Mutating a minibinder against an Adhaeribacter rhodanese-like protein

The target was a rhodanese-like domain-containing protein from Adhaeribacter.

Target sequence: MKSLFVNLIFVAMLTVSGCAQSQNSSGGSRQDVNAMQAKELISEDKEMVILDVRTPEEFSEGHVTGATNLDFYAPDFEQQLERLGTTNTYLLYCASGNRSGKAASLMQNKGFKKIINSQAGYKELKQAAVHTK

Starting binder sequence: PSLPEMYARMYSMPYMRHRMGRRAARERVPARGGTEEAEEEAEEEIRALDAEMDPIADGWLAFKAANA

Predicted complex (target, then binder):
């Protein structure tokens, strides 16, 4: 009976030590969100910069209102990122979440402080009633 | 030209080819009457173009990181 008590205490102490926040891999925060979470953030934060990392052709066919297009496939994508302020809050989206996820990782490595990656693509954001044009 | 400049030129061709291919796939939809079948075929073609381009873009970013 007493050994179960001792084992429970040791497990709790180990989990606390082993679960320390791993903050060394990023100088800021990254958050992955679904369509409804993205819609709420877009509505609430007027200072948030929305980055559409799709091709210019995709962007011209329809995009989130107020979004800036930075084509992830463009040869100069990283140079375009370097012109951005690293302390702003950015919300990234693409067609499926694949390109925006890669772009978010790149921005983390470049010291961007607040990154929100939409796992929902443009069509899902539009279906969730995010404003588009 | 330097090695990074040569790679930038090499990457620009598949980048531009990918953009042209996507545009052509979308333009075929109205040319085929805008049917659901035409839309589905264009989306499938676009998925294949993107799947081809993705590893090329990854390689370009990896090359730049190694030569920064």
């Amino acid at each position: 009976m007493k050994s179960l008590f001792v084992n429970l205490i040791f497990v709790a102490m180990l989990t606390v030590s082993g679960c320390a926040q791993s903050q060394n891999s990023s100088g800021g925060s990254r958050q992955d969100v679904n369509a409804m979470q993205a819609k709420e953030l877009i509505s609430e934060d007027k200072e948030m910069v929305i980055l559409d990392v799709r091709t210019p052709e995709e962007f011209s066919e329809g995009h989130v209102t107020g979004a800036t297009n930075l084509d992830f496939y463009a040869p100069d994508f990283e140079q375009q990122l370097e012109r951005l302020g690293t302390t702003n809050t950015y919300l990234l989206y693409c067609a499926s979440g694949n390109r925006s996820g890669k772009a978010a990782s790149l921005m983390q490595n470049k010291g961007f402080k607040k990154i929100i990656n939409s796992q929902a693509g443009y069509k899902e954001l539009k279906q969730a009633a995010v404003h588009t044009k | 030209p330097s090695l990074p400049e040569m790679y930038a030129r090499m990457y620009s061709m598949p980048y531009m080819r990918h953009r042209m291919g996507r545009r052509a796939a979308r333009e075929r939809v109205p040319a085929r009457g805008g049917t659901e079948e035409a839309e589905e075929e264009a989306e499938e073609e676009i998925r294949a173009l993107d799947a081809e381009m993705d590893p090329i873009a990854d390689g370009w970013l990896a090359f730049k990181a190694a030569n920064a």

All structures and binding effects described here were predicted by a model, and none was measured in an experiment.

Trial 1. Arginine in place of Tyr15, in the binder's first helix, was computed to be strongly unfavorable. The tyrosine had hydrogen-bonded to the target's Asp71 and rested against its Tyr73, Ala74 and Pro75. With arginine, the model could not place the binder reliably. Although arginine can pair with an aspartate, it probably made a poor substitute for a broad ring on this largely nonpolar loop. The starting design remained the current lead.

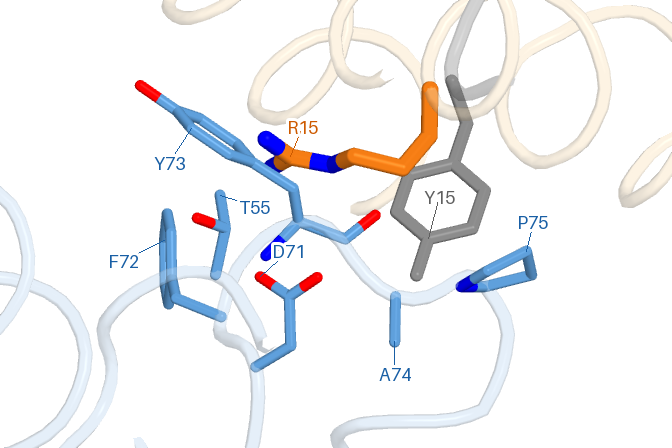
Arginine (orange) in place of binder Tyr15 (gray), with the variant overlaid on the earlier pose and target Thr55, Asp71, Phe72, Tyr73, Ala74 and Pro75 in blue. Each close-up shows one of several predicted models, with close polar atoms joined by dashes; the description keeps to bonds found in a majority of the models.

Trial 2. Glutamate in place of Met16, also in the first helix, left predicted binding essentially unchanged. Neither side chain made lasting contact with the target, which probably explained why a switch from hydrophobic to charged mattered so little. The mutation was not kept.

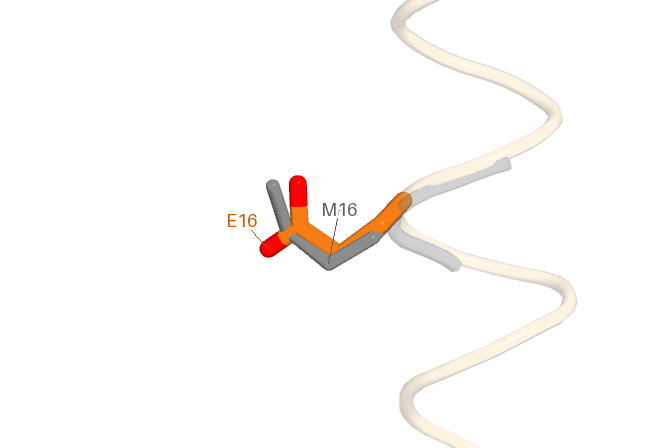
Glutamate in place of binder Met16, with no target residue near enough to show.

Trial 3. With phenylalanine in place of Met53, in the second helix, the binder was predicted to bind worse. Both residues lay against the target's Tyr73, but binder Lys64 lost its hydrogen bond to the backbone of target Pro75. A rigid ring may have seated the helix differently from the flexible methionine in this design. Met53 stayed.

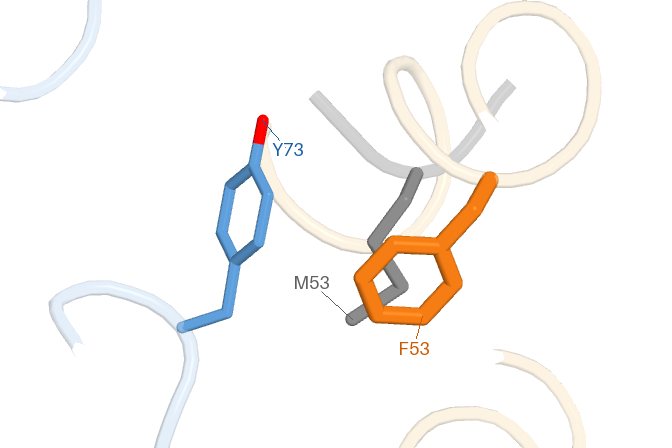
Phenylalanine in place of binder Met53, beside target Tyr73.

Trial 4. Tyrosine in place of His18, in the first helix, improved predicted binding. Histidine had touched only the target's Tyr73, whereas the longer tyrosine also reached its Thr55. The binder shifted, bringing its Tyr15 against target Asp71 and its Arg19 against target Thr55 and Glu57, while its Arg23 lost a salt bridge to that glutamate. The closer fit along the helix seemed to outweigh this loss, and the variant became the current lead.

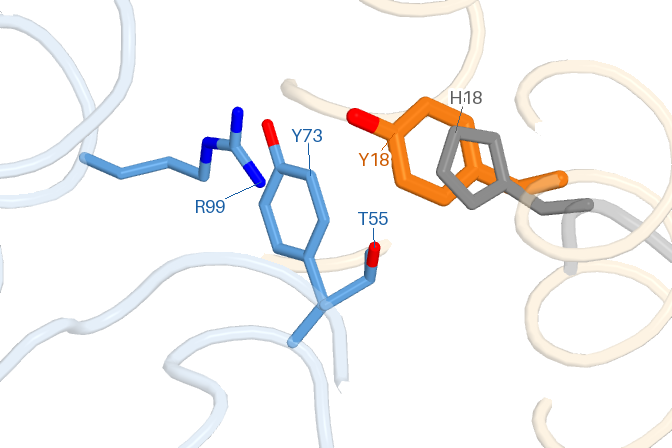
Tyrosine in place of binder His18, with target Thr55, Tyr73 and Arg99.

Trial 5. Threonine in place of Asp58, in the second helix, was predicted to be harmless but brought no gain. The aspartate's salt bridge to target Lys102 disappeared with nothing to replace it, and binder Asp54 lost its hydrogen bond to target Asn98. Asp54 also paired with Lys102 in the current lead, which may have made the charge at position 58 dispensable. Asp58 was retained.

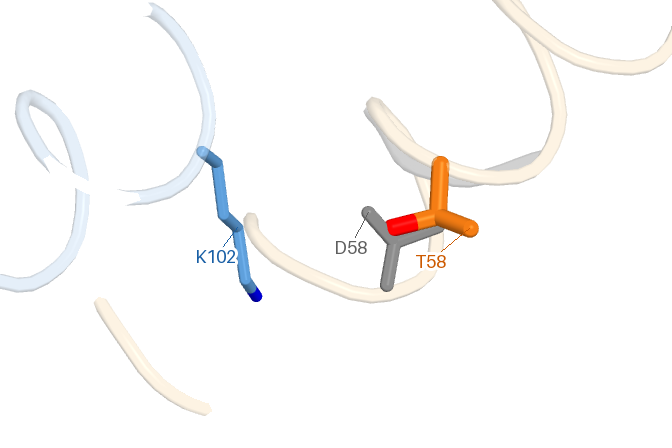
Threonine in place of binder Asp58, near target Lys102.

Trial 6. Proline in place of Asp54, in the second helix, made the design far less likely to bind, by the model. The aspartate had formed hydrogen bonds to the target's Tyr73 and Asn98 and a salt bridge to its Lys102. No dependable arrangement of the complex emerged for the variant. Proline lacks both the carboxylate and the backbone NH that a helix needs, so lost contacts, a distorted helix or both could have been responsible. It was discarded.

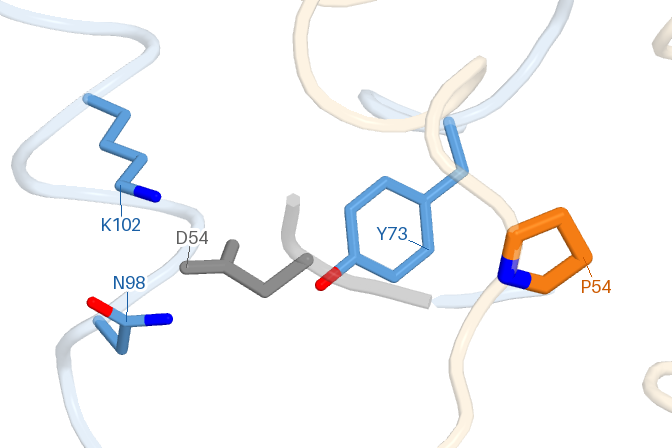
Proline in place of binder Asp54, overlaid on the earlier pose with target Tyr73, Asn98 and Lys102.

Trial 7. Aspartate in place of Arg22, in the first helix, reduced predicted binding. The arginine had lain against target Glu58 and formed a salt bridge with it, despite the nearby positive charge of target Arg99. Aspartate put a negative charge beside Glu58, probably turning attraction into repulsion. Binder Arg26 took up a salt bridge to that glutamate, but binder Arg19 lost contact with target Thr55. The current lead kept Arg22.

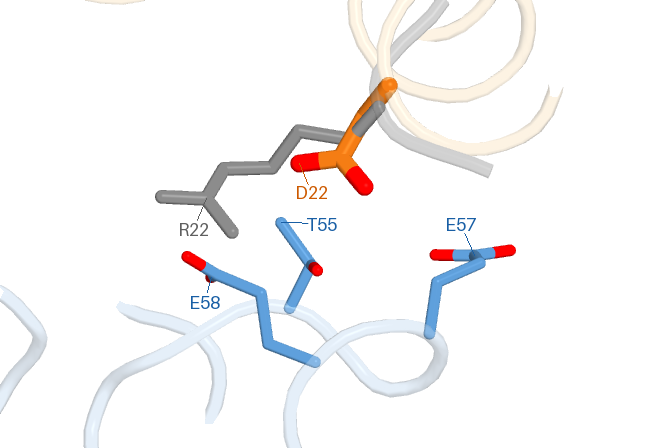
Aspartate in place of binder Arg22, with the earlier binder overlaid on the new pose near target Thr55, Glu57 and Glu58.

Trial 8. Glutamine in place of Arg19, in the first helix, and lysine in place of Leu61, in the second, were together predicted to be very harmful. Arg19 had stretched along the target's Thr55, Pro56 and Glu57, pairing with the glutamate. In the shifted complex, glutamine only grazed target Pro56 and Asp71. Lys61 preserved the leucine's contacts with target Phe72 and Glu78, adding a hydrogen bond to the Phe72 backbone, a salt bridge to Glu78 and contact with target Leu106. Losing the arginine was a plausible cause, but the two effects could not be separated, and neither mutation was kept.

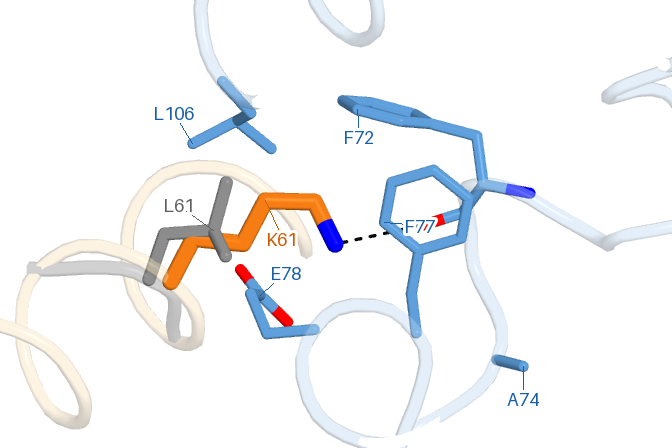
Lysine in place of binder Leu61, with target Phe72, Ala74, Phe77, Glu78 and Leu106.

Trial 9. Phenylalanine in place of Met53, now in a binder carrying Tyr18, was computed to be about neutral. Contact with target Tyr73 persisted, although binder Tyr18 no longer rested on target Thr55, nor binder Trp60 on target Pro75. The contacts did not explain the difference from trial 3, but the comparison suggested that a mutation's cost depended on the surrounding design. Methionine was again retained.

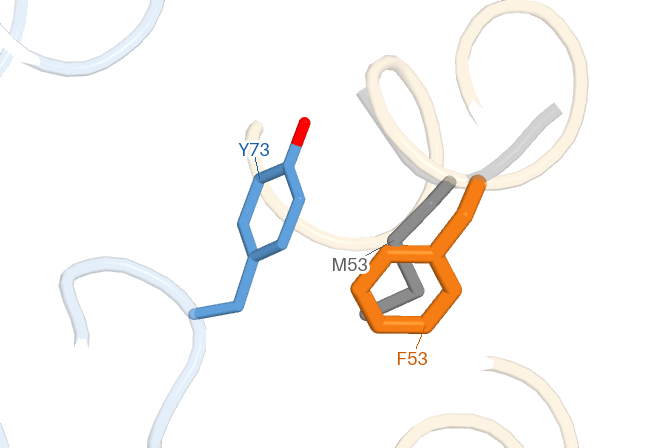
Phenylalanine in place of binder Met53, shown with target Tyr73.

Trial 10. With alanine in place of Glu43 and tyrosine in place of Trp60, both in the second helix, the design was predicted to bind better. Alanine gave up the glutamate's salt bridge to target Lys123. Tyrosine did what tryptophan had done, lying against target Pro75 and hydrogen-bonding to its backbone, a role suited to an aromatic side chain with a hydrogen-bond donor. These contacts offered no clear reason for the gain. Both mutations passed into the current lead.

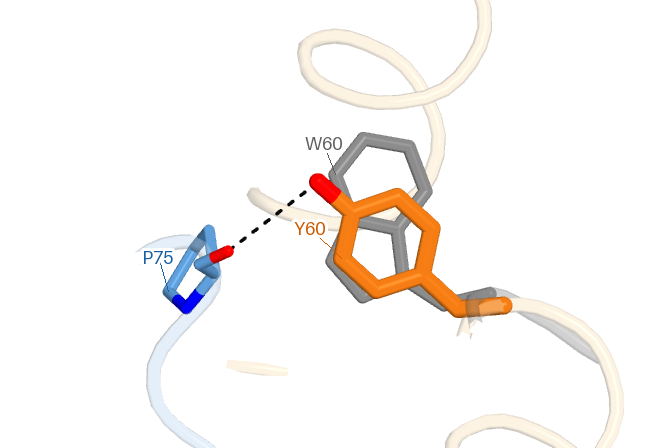
Tyrosine in place of binder Trp60, beside target Pro75.

Trial 11. Glutamate in place of Ala43, reversing one of those mutations, left predicted binding about the same. The salt bridge to target Lys123 returned without evident benefit, perhaps because an ion pair must compete with water for both charges. Since this variant differed from the previous lead only by Tyr60, it pointed to the tyrosine as the source of the gain in trial 10. Ala43 stayed in the current lead.

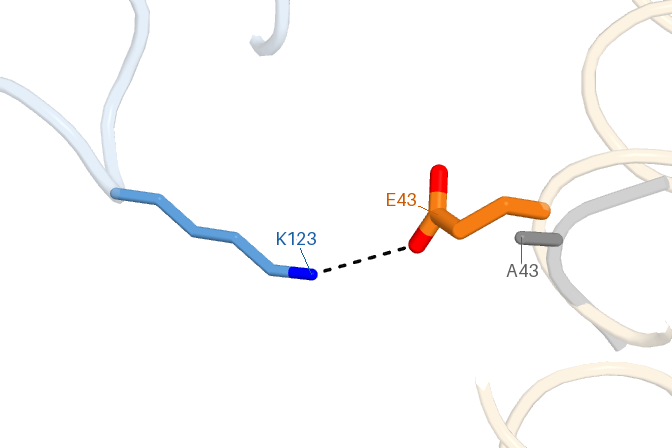
Glutamate in place of binder Ala43, near target Lys123.

Trial 12. Histidine in place of Tyr18, restoring the starting residue, was computed to be unfavorable. The smaller ring still met target Tyr73 but no longer reached target Thr55, and binder Asp54 lost its salt bridge to target Lys102. This mirrored trial 4 and supported the idea that tyrosine's extra reach helped seat the binder. Tyr18 was kept.

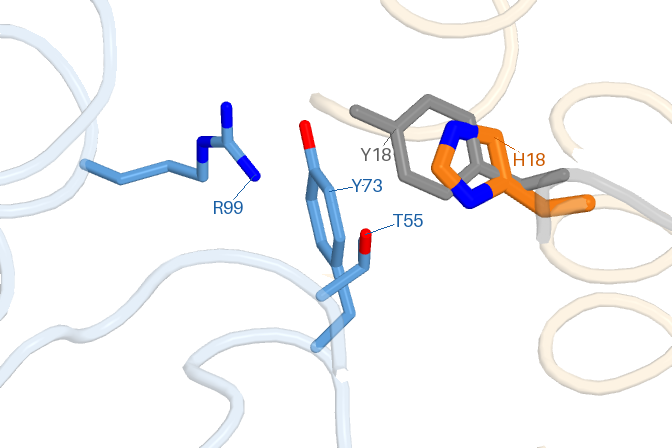
Histidine in place of binder Tyr18, with target Thr55, Tyr73 and Arg99.

Trial 13. Leucine in place of Tyr11, in the first helix, sharply reduced predicted binding. The tyrosine had hydrogen-bonded to the backbone of target Tyr73 while nestling against that residue and target Pro75. Without it, the binder's position became uncertain. Leucine is shorter and has no hydroxyl, so hydrophobic character alone was apparently insufficient here. The mutation was dropped.

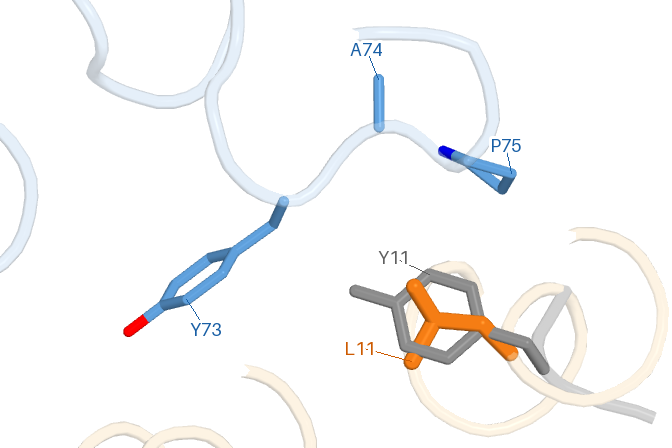
Leucine in place of binder Tyr11, with target Tyr73, Ala74 and Pro75.

Trial 14. A binder with leucine in place of Ala57, in the second helix, was predicted to bind much worse. Alanine's methyl group had sat against target Tyr73, and leucine touched target Phe72 as well. Elsewhere, however, binder Arg22 stopped packing against target Glu58, binder Asp54 lost its hydrogen bond to target Asn98, and binder Asp58 lost its salt bridge to target Lys102. Such scattered losses suggested that the extra bulk acted as a wedge in a tight spot. Ala57 remained.

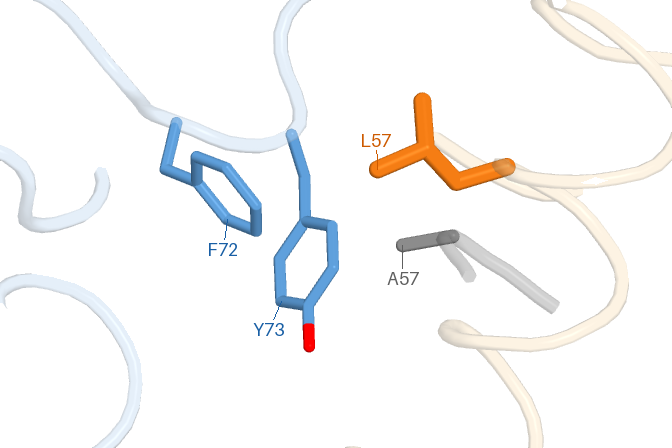
Leucine in place of binder Ala57, beside target Phe72 and Tyr73.

Trial 15. Leucine in place of Tyr15 was predicted to be harmful. It kept contact with target Tyr73 but gave up the target's Ala74, Pro75 and Asp71, including the hydrogen bond. The binder moved, and its Tyr7 took over from its Tyr11 in bonding to the Tyr73 backbone and touching Pro75. Binder Tyr18 left target Thr55 and hydrogen-bonded to target Glu58. Together with trial 1, this suggested that position 15 relied on tyrosine's combination of ring and hydroxyl, and the current lead kept it.

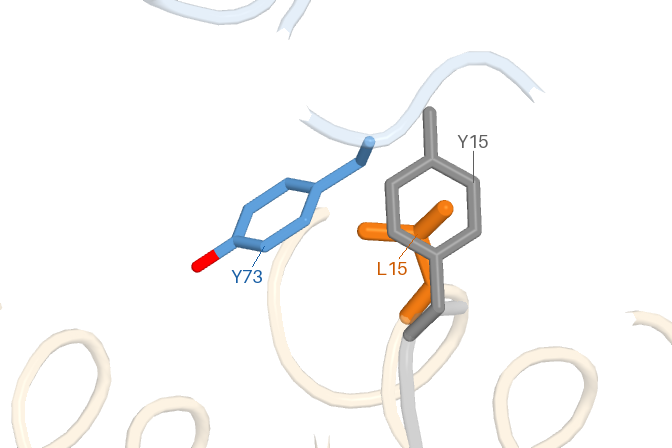
Leucine in place of binder Tyr15, with the earlier binder overlaid on the new pose beside target Tyr73.

Trial 16. Methionine in place of Arg19 made the design less likely to bind, by the model. Methionine still touched the target's Thr55 but lost contact with its Pro56 and Glu57, including the salt bridge, and binder Tyr15 no longer packed against target Asp71. A long, flexible side chain seemed inadequate without the positive charge, a reading also consistent with glutamine in trial 8. Arg19 was retained.

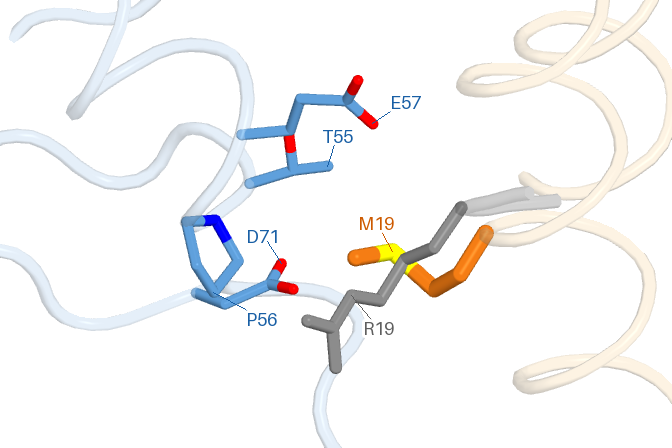
Methionine in place of binder Arg19, with target Thr55, Pro56, Glu57 and Asp71.

Trial 17. Leucine in place of Met53 was computed to be highly unfavorable. Leucine still lay against target Tyr73, and the only contact lost was the packing of binder Arg23 against target Glu57, which hardly explained so large an effect. Unbranched methionine may have fitted this space more readily than branched leucine or rigid phenylalanine, neither of which had improved on it. The mutation was set aside.

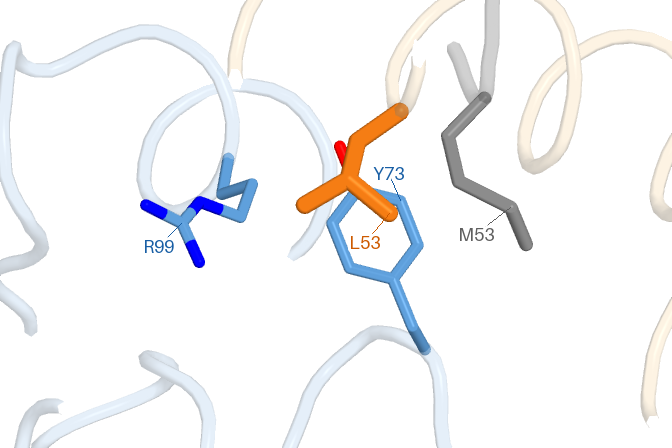
Leucine in place of binder Met53, near target Tyr73 and Arg99.

Trial 18. With leucine in place of Tyr18 and methionine in place of Arg26, both in the first helix, predicted binding was greatly reduced. Tyr18 had spanned target Thr55 and Tyr73, while Arg26 had only brushed target Glu61. The model found no convincing placement for the variant. Trials 4 and 12 made the loss of tyrosine the likelier cause, but neither mutation was tested alone. Both were discarded.

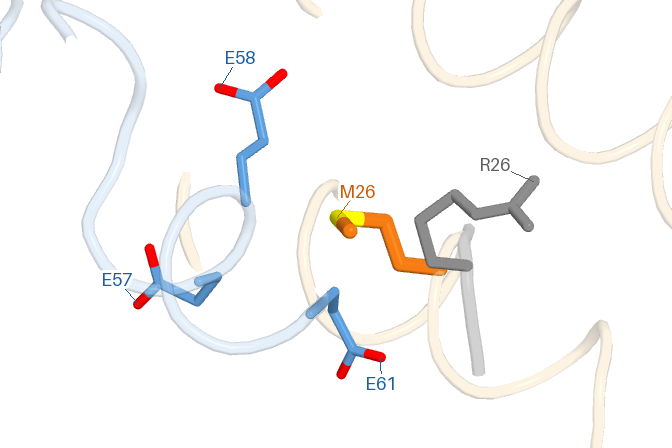
Methionine in place of binder Arg26, with target Glu57, Glu58 and Glu61.

Trial 19. Leucine in place of Pro14, in the first helix, was predicted to be helpful. Neither residue made persistent contact with the target. Elsewhere, binder Arg23 gained a salt bridge to target Glu57, and binder Tyr60 ceased to rest on target Pro75. The benefit was probably indirect: leucine suits a helix much better than proline and may have steadied the stretch carrying the binder's Tyr11, Tyr15 and Tyr18. This variant became the current lead.

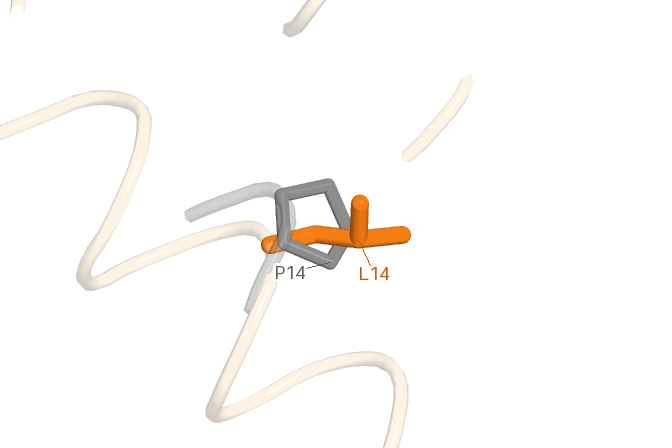
Leucine in place of binder Pro14, with no target residue close enough to appear.

The design from trial 19 was the best overall and was predicted to bind far better than the starting binder, with a confidently modelled interface. It carried leucine in place of Pro14, tyrosine in place of His18, alanine in place of Glu43 and tyrosine in place of Trp60.

Final binder sequence: PSLPEMYARMYSMLYMRYRMGRRAARERVPARGGTEEAEEEAAEEIRALDAEMDPIADGYLAFKAANA

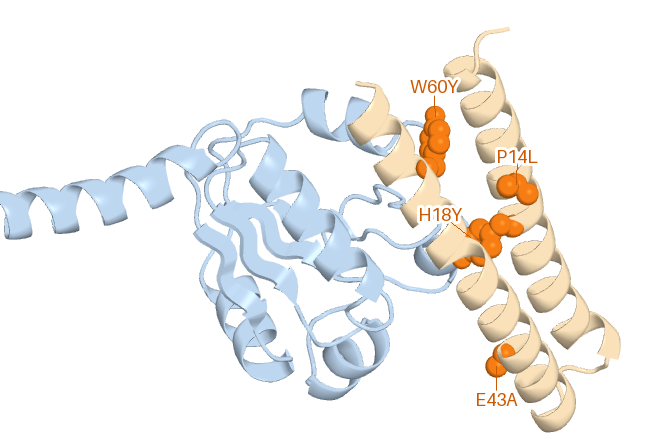
The final complex, with the target in pale blue, the binder in pale orange and the side chains that differ from the start as orange spheres.

Above all, the predictions favored a binder that fitted closely around the target's Tyr73 and its loop from Asp71 to Pro75. On the binder's first helix, that meant tyrosines at positions 11 and 15, each offering a ring and a hydrogen bond, and another at 18 to reach target Thr55. On its second helix, it meant flexible methionine at 53, small alanine at 57, and aspartate at 54 to engage the target's Tyr73, Asn98 and Lys102. The target's acidic Glu57 and Glu58 were best met by arginines at binder positions 19 and 22. The model also preferred helix-forming leucine to proline at binder position 14, and tyrosine to tryptophan at 60, although that tyrosine had no steady contact in the final complex.

The predictions argued against replacing the first helix's interface tyrosines, removing or reversing the positive charges facing those glutamates, adding bulk at binder position 57, or putting leucine at 53 or proline at 54. The salt bridges from binder positions 43 and 58 appeared dispensable, and a new contact at a mutated position did not by itself mean better predicted binding.